# Fitting a nanobody to a basic patch on a Nocardioides sortase

This site on a sortase from Nocardioides mixes arginines, lysines and histidines with a few acidic and nonpolar side chains. The chemical problem is to cover the nonpolar surface without stripping water from charged groups that then find no partner. The structures and binding changes here are computational predictions, not experimental observations.

Target sequence: MPASADTSAAATKAVPSDGTPRDARLTIRAVGIHRLPVIAYRGKTDDAPGTRIQNRGIAAASNGPQGGTGPGGIGNYQVAAHRTSHGGVFRHTPSLHRGDKVIVDVRRWRYVYVVKKTRWVSFRSAKSLRAQRAEVPGHPGQKATRAYITISTCATPEDHARGNYWTDSLGNPEHRIDKVGVLVARLPNPFWKPQQR

Starting nanobody: QVQLQESGGGLVQAGGSLRLSCAASGTISSILSMGWYRQAPGKEREFVATILIDGSTLYADSVKGRFTISRDNAKNTVYLQMNSLKPEDTAVYYCAVDPWFPGSTTEVDDYWGQGTQVTVSS

Co-folded model of the target and the binder:
């Protein structure tokens, strides 16, 4: 395959961030999410501190040695929010399909990811949780060379539809539905106001 | 392992109606979401409507009030009722299905149909 034909749009490149954890704004037009706050915190997906953030009706992004990277960073930018409680801001994220865009605005940059895969996570399986939290989603032990995003929410209606009412100590259902995307572009943030501070 | 068959497309005058169907066959235990996308010549594929297992729906602004998505779980079939059709609705319509496969570390690709042509004449 000639490399030049598919790179004719080489001016649009996936330029990763340095991975610094930062608060951001999330937009996913295909599911009606517009500039949802995402609060960065040190921890791991769906732990108690992350749940307190999600209870505000917004999203939480975990980071650190047991978690992901910051917006646009090489590795796994892990973003979680409630499915059905506290406004259910991720009620429709399970409807995302390959090719749908996920936009993350942080400071002067807009990071554009494209959805590639759906992953099912069981909180009753340590192996499943390690795979969710891995640098390359689904591939624990593999060193990331690309910037991924994981959009994660509870599978409460799906679990209940099969008679599965199991919960963990935080009230989370057994399953999560994760939508995994890959960074494809970095653009100027149209909401960035450089004269502020 | 999953095959999707769209049907119900065709030629219709503006103001008319069509009903699209997408039947899923093969090895499916449950379906997480079913949805419709469309692509006009020279344009990007765009979201039209989706329905989740709990019955909740979402529509693109351009079709709200005119299109209705529904599903028949017994037949693994999703429908798109398209009323008050406009020439701007002319496109190839694709169904997309995410199967529900509960399991640790399972990655699941969504499935896409081959598409059905809808042409709305003025």
């Amino acid at each position: 395959m000639p490399a030049s034909a598919d790179t004719s749009a080489a001016a649009t490149k996936a330029v990763p961030s340095d991975g610094t954890p930062r608060d951001a704004r999330l937009t996913i037009r295909a599911v009606g999410i517009h500039r949802l706050p995402v609060i960065a915190y040190r921890g791991k997906t769906d732990d108690a501190p992350g749940t307190r953030i999600q209870n505000r009706g917004i999203a939480a992004a975990s980071n650190g040695p047991q978690g992901g990277t910051g917006p646009g960073g090489i590795g796994n930018y892990q973003v979680a929010a409630h499915r059905t409680s506290h406004g259910g801001v991720f009620r429709h994220t399970p409807s995302l399909h390959r090719g749908d865009k996920v936009i993350v605005d942080v400071r002067r940059w807009r990071y554009v990811y494209v959805v590639k895969k759906t992953r099912w996570v069981s909180f009753r399986s340590a192996k499943s949780l390690r795979a969710q939290r891995a640098e390359v989603p689904g591939h624990p032990g593999q060193k990331a060379t690309r910037a991924y995003i994981t959009i994660s929410t509870c599978a409460t209606p799906e679990d209940h539809a099969r008679g599965n009412y199991w919960t963990d100590s935080l009230g989370n259902p057994e399953h999560r539905i994760d939508k995994v995307g890959v960074l494809v572009a970095r653009l100027p943030n149209p909401f960035w106001k450089p004269q502020q501070r | 392992q999953v095959q999707l068959q769209e049907s119900g497309g065709g030629l219709v005058q503006a103001g008319g109606s069509l009903r699209l169907s997408c039947a899923a066959s093969g090895t499916i235990s449950s379906i997480l979401s079913m949805g419709w996308y469309r692509q006009a010549p020279g344009k990007e594929r765009e979201f039209v409507a989706t329905i989740l297992i709990d019955g909740s729906t979402l529509y693109a602004d351009s079709v709200k009030g005119r299109f209705t998505i529904s599903r028949d779980n017994a037949k693994n079939t999703v429908y798109l009722q398209m009323n008050s059709l406009k020439p701007e609705d002319t496109a190839v319509y694709y169904c997309a299905v995410d199967p529900w496969f509960p399991g640790s570390t399972t990655e699941v690709d969504d499935y896409w149909g081959q598409g059905t042509q809808v042409t709305v004449s003025s």

Numbering runs sequentially along each chain, not by an antibody scheme. Each design is built on the running best, which at first is the starting nanobody.

## CDR3 and CDR1, around target His97 and Trp120

Val97Ala, in CDR3, is computed against the running best as negative for binding. Both valine and alanine only graze target His97. Nearby, the salt bridge to target Arg98 passes from binder Asp110 to Asp109, and binder Asp98 comes to rest against target His97. Valine may help support the base of the loop, though the contacts do not settle this. It stays.

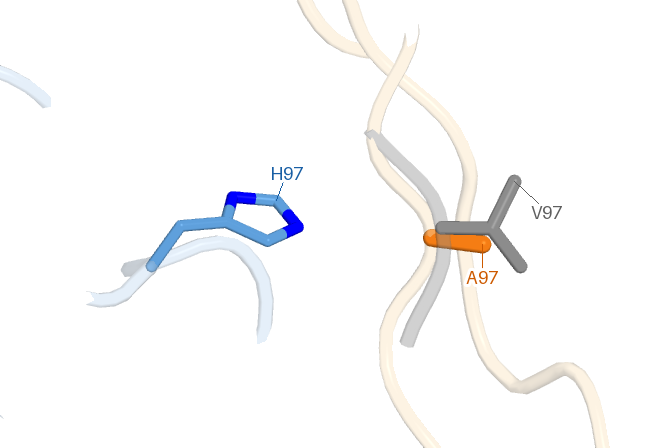
Val97Ala beside target His97, with the old side chain in gray, the new one in orange and target residues in blue. Dashes in these pictures mark polar contacts in a single prediction; the text counts only contacts that most of the models share.

Assuming the binder acquires Thr105Met, also in CDR3, the complex is predicted to be about as stable as before. Threonine lies against target Ser128, whereas methionine gives up that contact and just brushes target Trp120. The larger nonpolar side chain apparently finds little to cover, and the mutation is not kept.

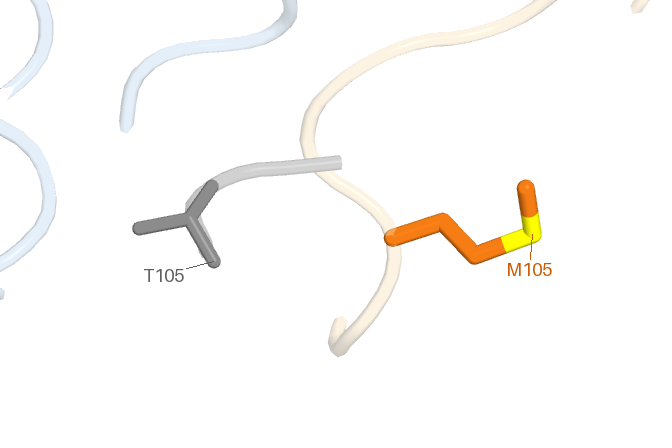
Thr105Met, with the old binder laid onto the new pose and no target residue close enough to be drawn.

Leu32Met, in CDR1, is predicted to render the binder far more potent at binding the target than the running best. Both side chains contact target Pro94, Glu158 and Ile177, so the visible changes lie elsewhere. Binder Ile53 gains target Pro157 and Ala161, and binder Leu52 trades target Ser95 for Arg91. Binder Pro102 and Thr105 lose target Arg162 and Ser128, respectively.

A plausible reading is that flexible, unbranched methionine fits this largely nonpolar patch in a way that lets CDR2 settle closer. This design becomes the running best.

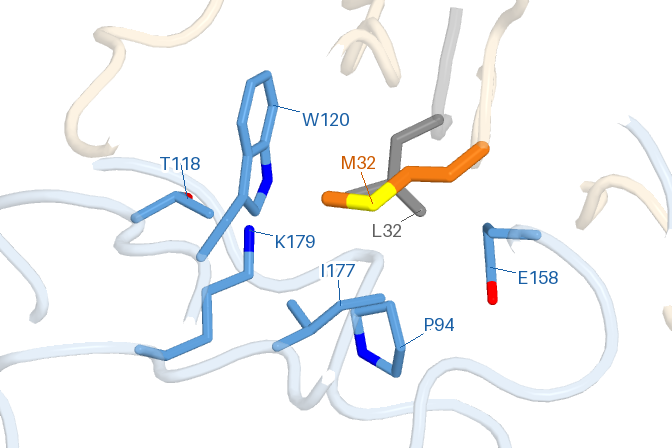
Leu32Met among target Pro94, Thr118, Trp120, Glu158, Ile177 and Lys179.

The computed outcome for Val108Leu, in CDR3, is strongly negative for binding. Valine rests against target Trp120 while its backbone hydrogen bonds to that of target Thr118, in a strand. The leucine design yields no reliable pose, so its contacts cannot be read. Close backbone pairing may leave too little room for a longer side chain, but that is conjecture. Valine stays.

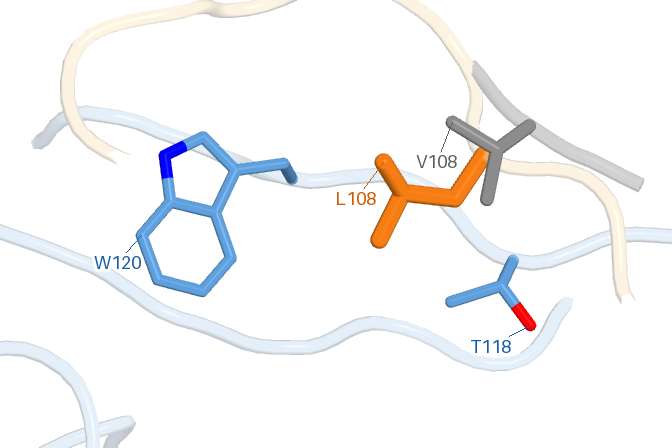
Val108Leu with target Thr118 and Trp120.

If the binder acquires Asp110Glu, near the end of CDR3, the complex is expected to be more stable. Aspartate contacts target His97 and hydrogen bonds to the backbone of target Arg98. Glutamate keeps these interactions and also lies against that arginine, suggesting that the extra methylene supplies useful reach with no change in charge. Although binder Asp98 loses its salt bridge to target Lys179, Glu110 joins Met32 in the running best.

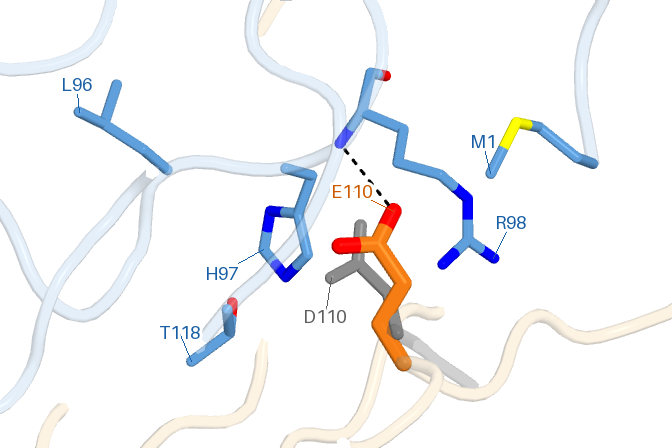
Asp110Glu with target Met1, Leu96, His97, Arg98 and Thr118.

## CDR2 at target His92, and the first half of CDR3

Leu58Asn, in CDR2, is predicted to make the binder less potent at binding than the running best. Leucine sits against target Val31 and His92. Asparagine retains those neighbors and adds a hydrogen bond to the backbone of target Ala30, while binder Thr50 and Leu52 gain interactions with target Ser95. The new bonding probably fails to repay the cost of desolvating an amide and losing leucine's nonpolar fit. Leucine is retained.

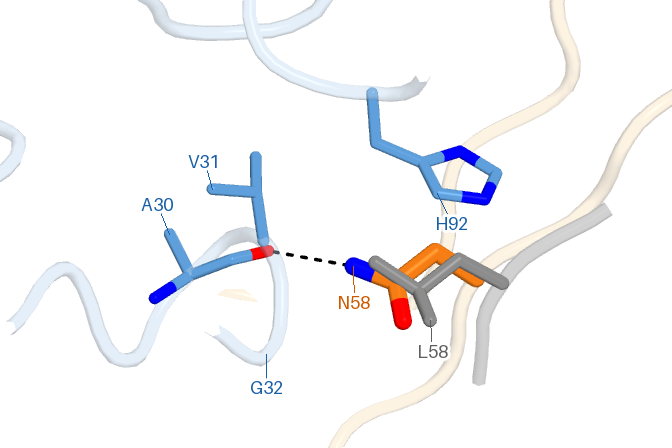
Leu58Asn beside target Ala30, Val31, Gly32 and His92.

Computed against the running best, Asp98Met in CDR3 is flat for binding. Aspartate both touches and hydrogen bonds to target His97, while methionine lies across target His97 and Thr118. Binder Tyr37 also loses its hydrogen bond to that histidine, and binder Glu110 gains one. Added packing seems to balance lost polar bonding, and the running best is unchanged.

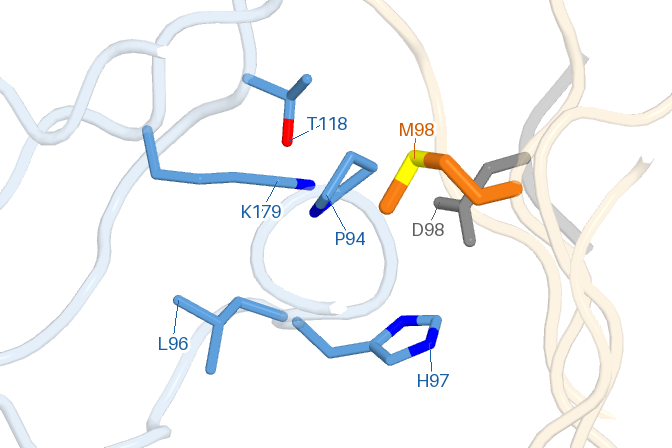
Asp98Met among target Pro94, Leu96, His97, Thr118 and Lys179.

Assuming the binder takes on Ser56Asp + Pro99Tyr + Trp100Glu, across CDR2 and CDR3, the modelled complex is far less stable. Binder Ser56 hardly reaches target Arg91 and His92, whereas aspartate forms a salt bridge with the former and a hydrogen bond with the latter. Binder Pro99 skims target Trp120, and tyrosine finds no lasting contact.

Binder Trp100 spreads over target Trp120, Ala155, Glu158, Arg162, His175 and Ile177, and hydrogen bonds to the backbone of target Glu158. Glutamate replaces all this with a salt bridge to target Arg162. Losing the broad indole surface is the likeliest cause, though the mutations are not separated here. The combination is dropped.

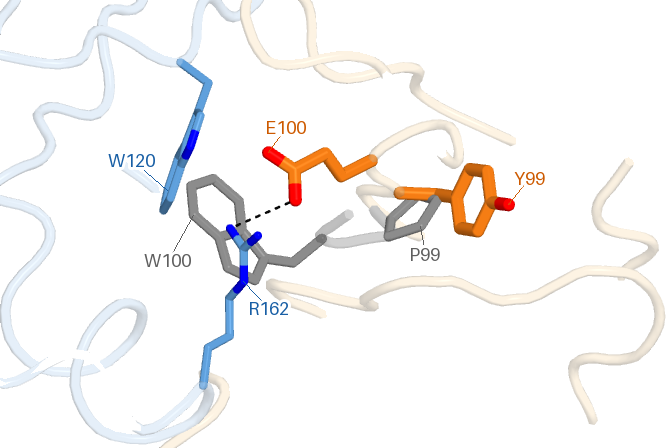
Pro99Tyr + Trp100Glu near target Trp120 and Arg162, with the old binder laid onto the new pose.

Leu58Ile may leave the binder less potent at binding than the running best, according to the prediction. Isoleucine touches target Val31 and His92 just as leucine does. However, binder Leu52 shifts from target Arg91 toward Pro94 and Ser95, binder Thr50 gains a hydrogen bond to target Ser95, and binder Arg45 loses its salt bridge to target Asp100. Shape therefore seems to matter as well as nonpolar character, since isoleucine branches closer to the backbone. Leucine stays.

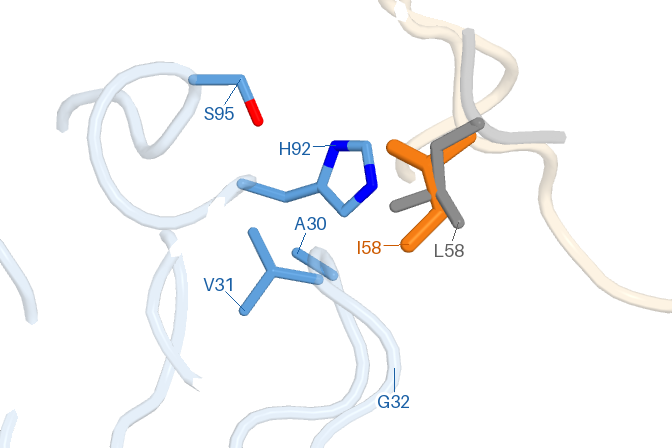
Leu58Ile with target Ala30, Val31, Gly32, His92 and Ser95.

Ser56Asp + Asp98Met + Phe101Asn, spanning CDR2 and CDR3, is computed as positive for binding. Binder Asp56 turns serine's marginal contacts into a salt bridge with target Arg91 and a hydrogen bond with target His92, and binder Asp54 now pairs with the same arginine. Binder Met98 exchanges the hydrogen bond to target His97 for packing that extends to target Thr118. Binder Phe101 rests on target Trp120, whereas asparagine only grazes it and target Arg162. Meanwhile, binder Thr105 and Thr106 gain contacts with that tryptophan as binder Val108 loses its own.

Because Asp98Met alone is flat, the acidic pair at target Arg91 is an appealing explanation, but no design isolates it. All three mutations enter the running best.

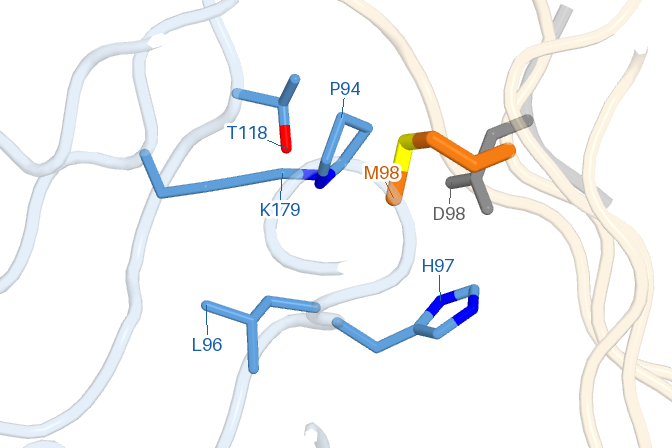
Asp98Met, from the combined design, among target Pro94, Leu96, His97, Thr118 and Lys179.

## The middle of CDR3, and CDR2 along target Arg91 and His92

With Gly103Ile in CDR3, the complex is predicted to be less stable. Glycine scarcely meets target Trp120, and isoleucine makes only glancing contact with target Trp120 and Arg162. Hydrogen bonding to target His97 switches from binder Glu110 to Tyr37. The loop may need glycine's backbone freedom more than it needs bulk, and glycine is kept.

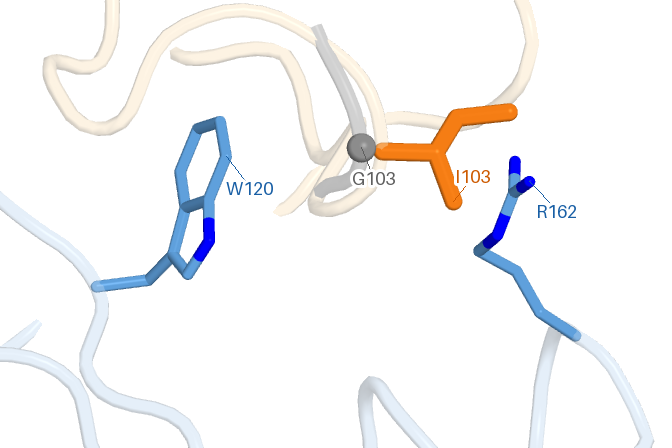
Gly103Ile near target Trp120 and Arg162.

Leu52Ile, in CDR2, is expected to leave the binder about as potent at binding as the running best. Either isomer lies against target Arg91 and His92. Binder Tyr37 gains contact with target Asp100, while binder Asp54 loses target Pro157. This position appears tolerant of different branching in a nonpolar side chain, but the mutation is not carried forward.

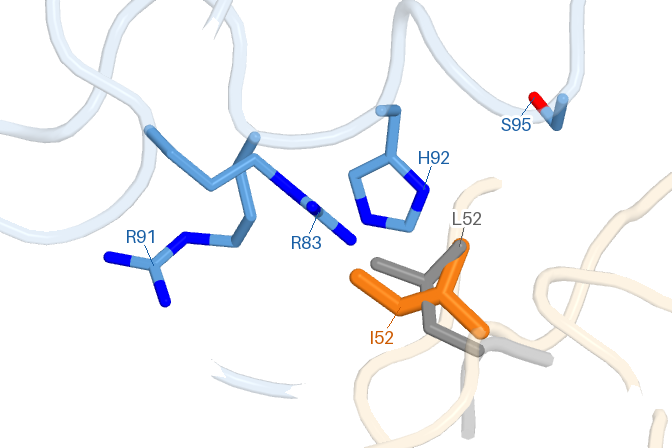
Leu52Ile with target Arg83, Arg91, His92 and Ser95.

Computed against the running best, Leu52Arg is strongly negative for binding. Leucine's packing on target Arg91 and His92 gives way to a hydrogen bond with the backbone of target Arg91, and the new positive charge sits close to target Arg83. Binder Asp54 loses its salt bridge to target Arg91, and binder Ser33 and Ile53 lose packing, although CDR3 gains some contacts. Charge repulsion in an already basic patch is the likely problem. Leucine stays.

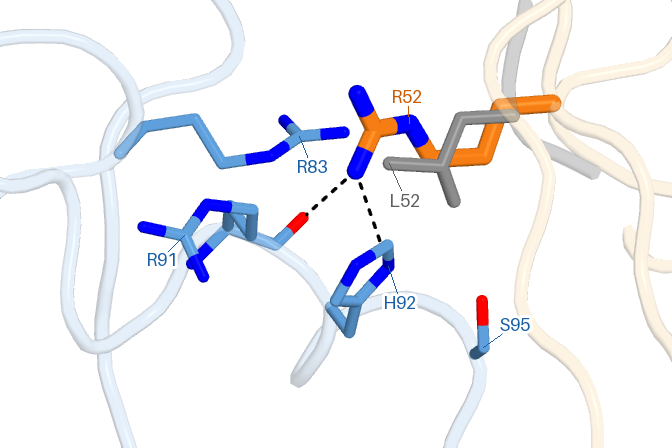
Leu52Arg with target Arg83, Arg91, His92 and Ser95.

Assuming the binder acquires Leu58Thr + Gly103Asn + Ser104Lys, the complex is expected to be less stable. In CDR2, threonine keeps leucine's contact with target Val31 but swaps packing on target His92 for a hydrogen bond. In CDR3, Asn103 brushes target Arg162 instead of Trp120, and neither serine nor lysine at binder position 104 holds a steady contact. Binder Arg45 also loses its salt bridge to target Asp100, and binder Leu52 again leaves target Arg91.

The result fits the earlier losses at binder positions 58 and 103, but cannot be assigned to one mutation. None is kept.

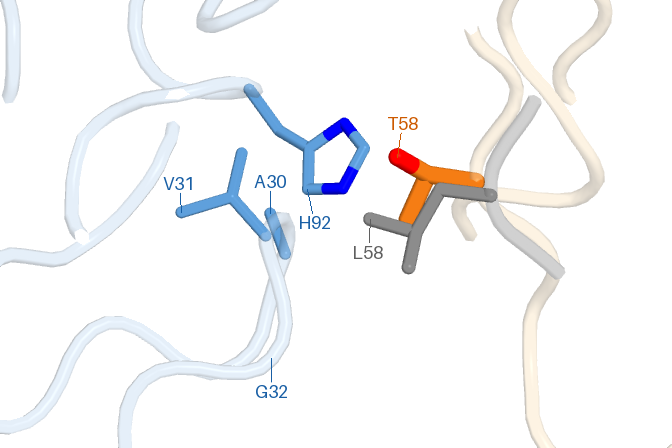
Leu58Thr beside target Ala30, Val31, Gly32 and His92.

Leu58Ser is predicted to render the binder less potent at binding than the running best. Serine still touches target His92 but loses leucine's contact with target Val31. Binder Asp56 gains packing on target His92, and binder Tyr37 replaces Glu110 in hydrogen bonding to target His97. A small polar side chain presumably cannot cover the surface that leucine fits, and the mutation is discarded.

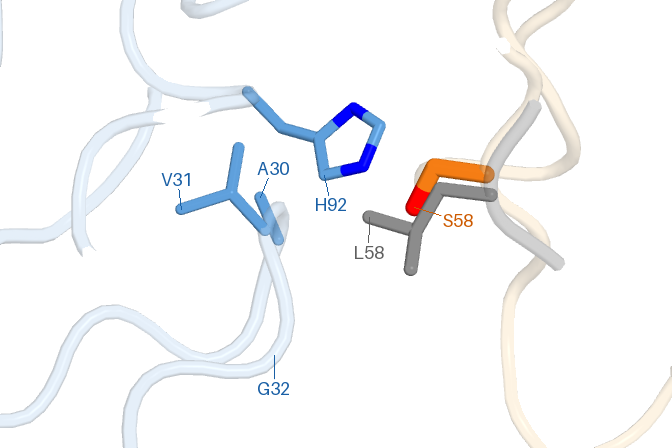
Leu58Ser beside target Ala30, Val31, Gly32 and His92.

## The whole interface

The best design overall carries Leu32Met + Ser56Asp + Asp98Met + Phe101Asn + Asp110Glu and is predicted to bind far better than the starting nanobody.

Final sequence: QVQLQESGGGLVQAGGSLRLSCAASGTISSIMSMGWYRQAPGKEREFVATILIDGDTLYADSVKGRFTISRDNAKNTVYLQMNSLKPEDTAVYYCAVMPWNPGSTTEVDEYWGQGTQVTVSS

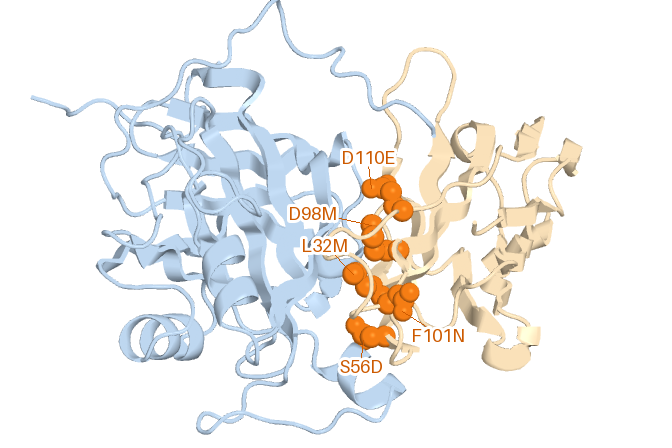
The final complex, with the target in pale blue, the binder in pale orange and side chains that differ from the start as orange spheres.

The predictions favor well-fitted nonpolar side chains on the binder: methionine at 32 against target Pro94 and Ile177, leucine specifically at 58, and leucine or isoleucine at 52. They also favor retaining binder Trp100 for its broad contact, though that evidence comes from a combined design, and binder Val108 where CDR3 pairs with the target strand.

Around these, they favor acidic binder residues facing basic target residues: glutamate at 110 by target Arg98 and, less certainly, aspartates at 54 and 56 by target Arg91. Binder position 98 accepts either aspartate or methionine.

The changes to avoid in the binder, on these predictions, are a positive charge at 52, a longer side chain at 108, bulk in place of Gly103, trimming Val97, and trading the fit of Leu58 for a hydrogen bond.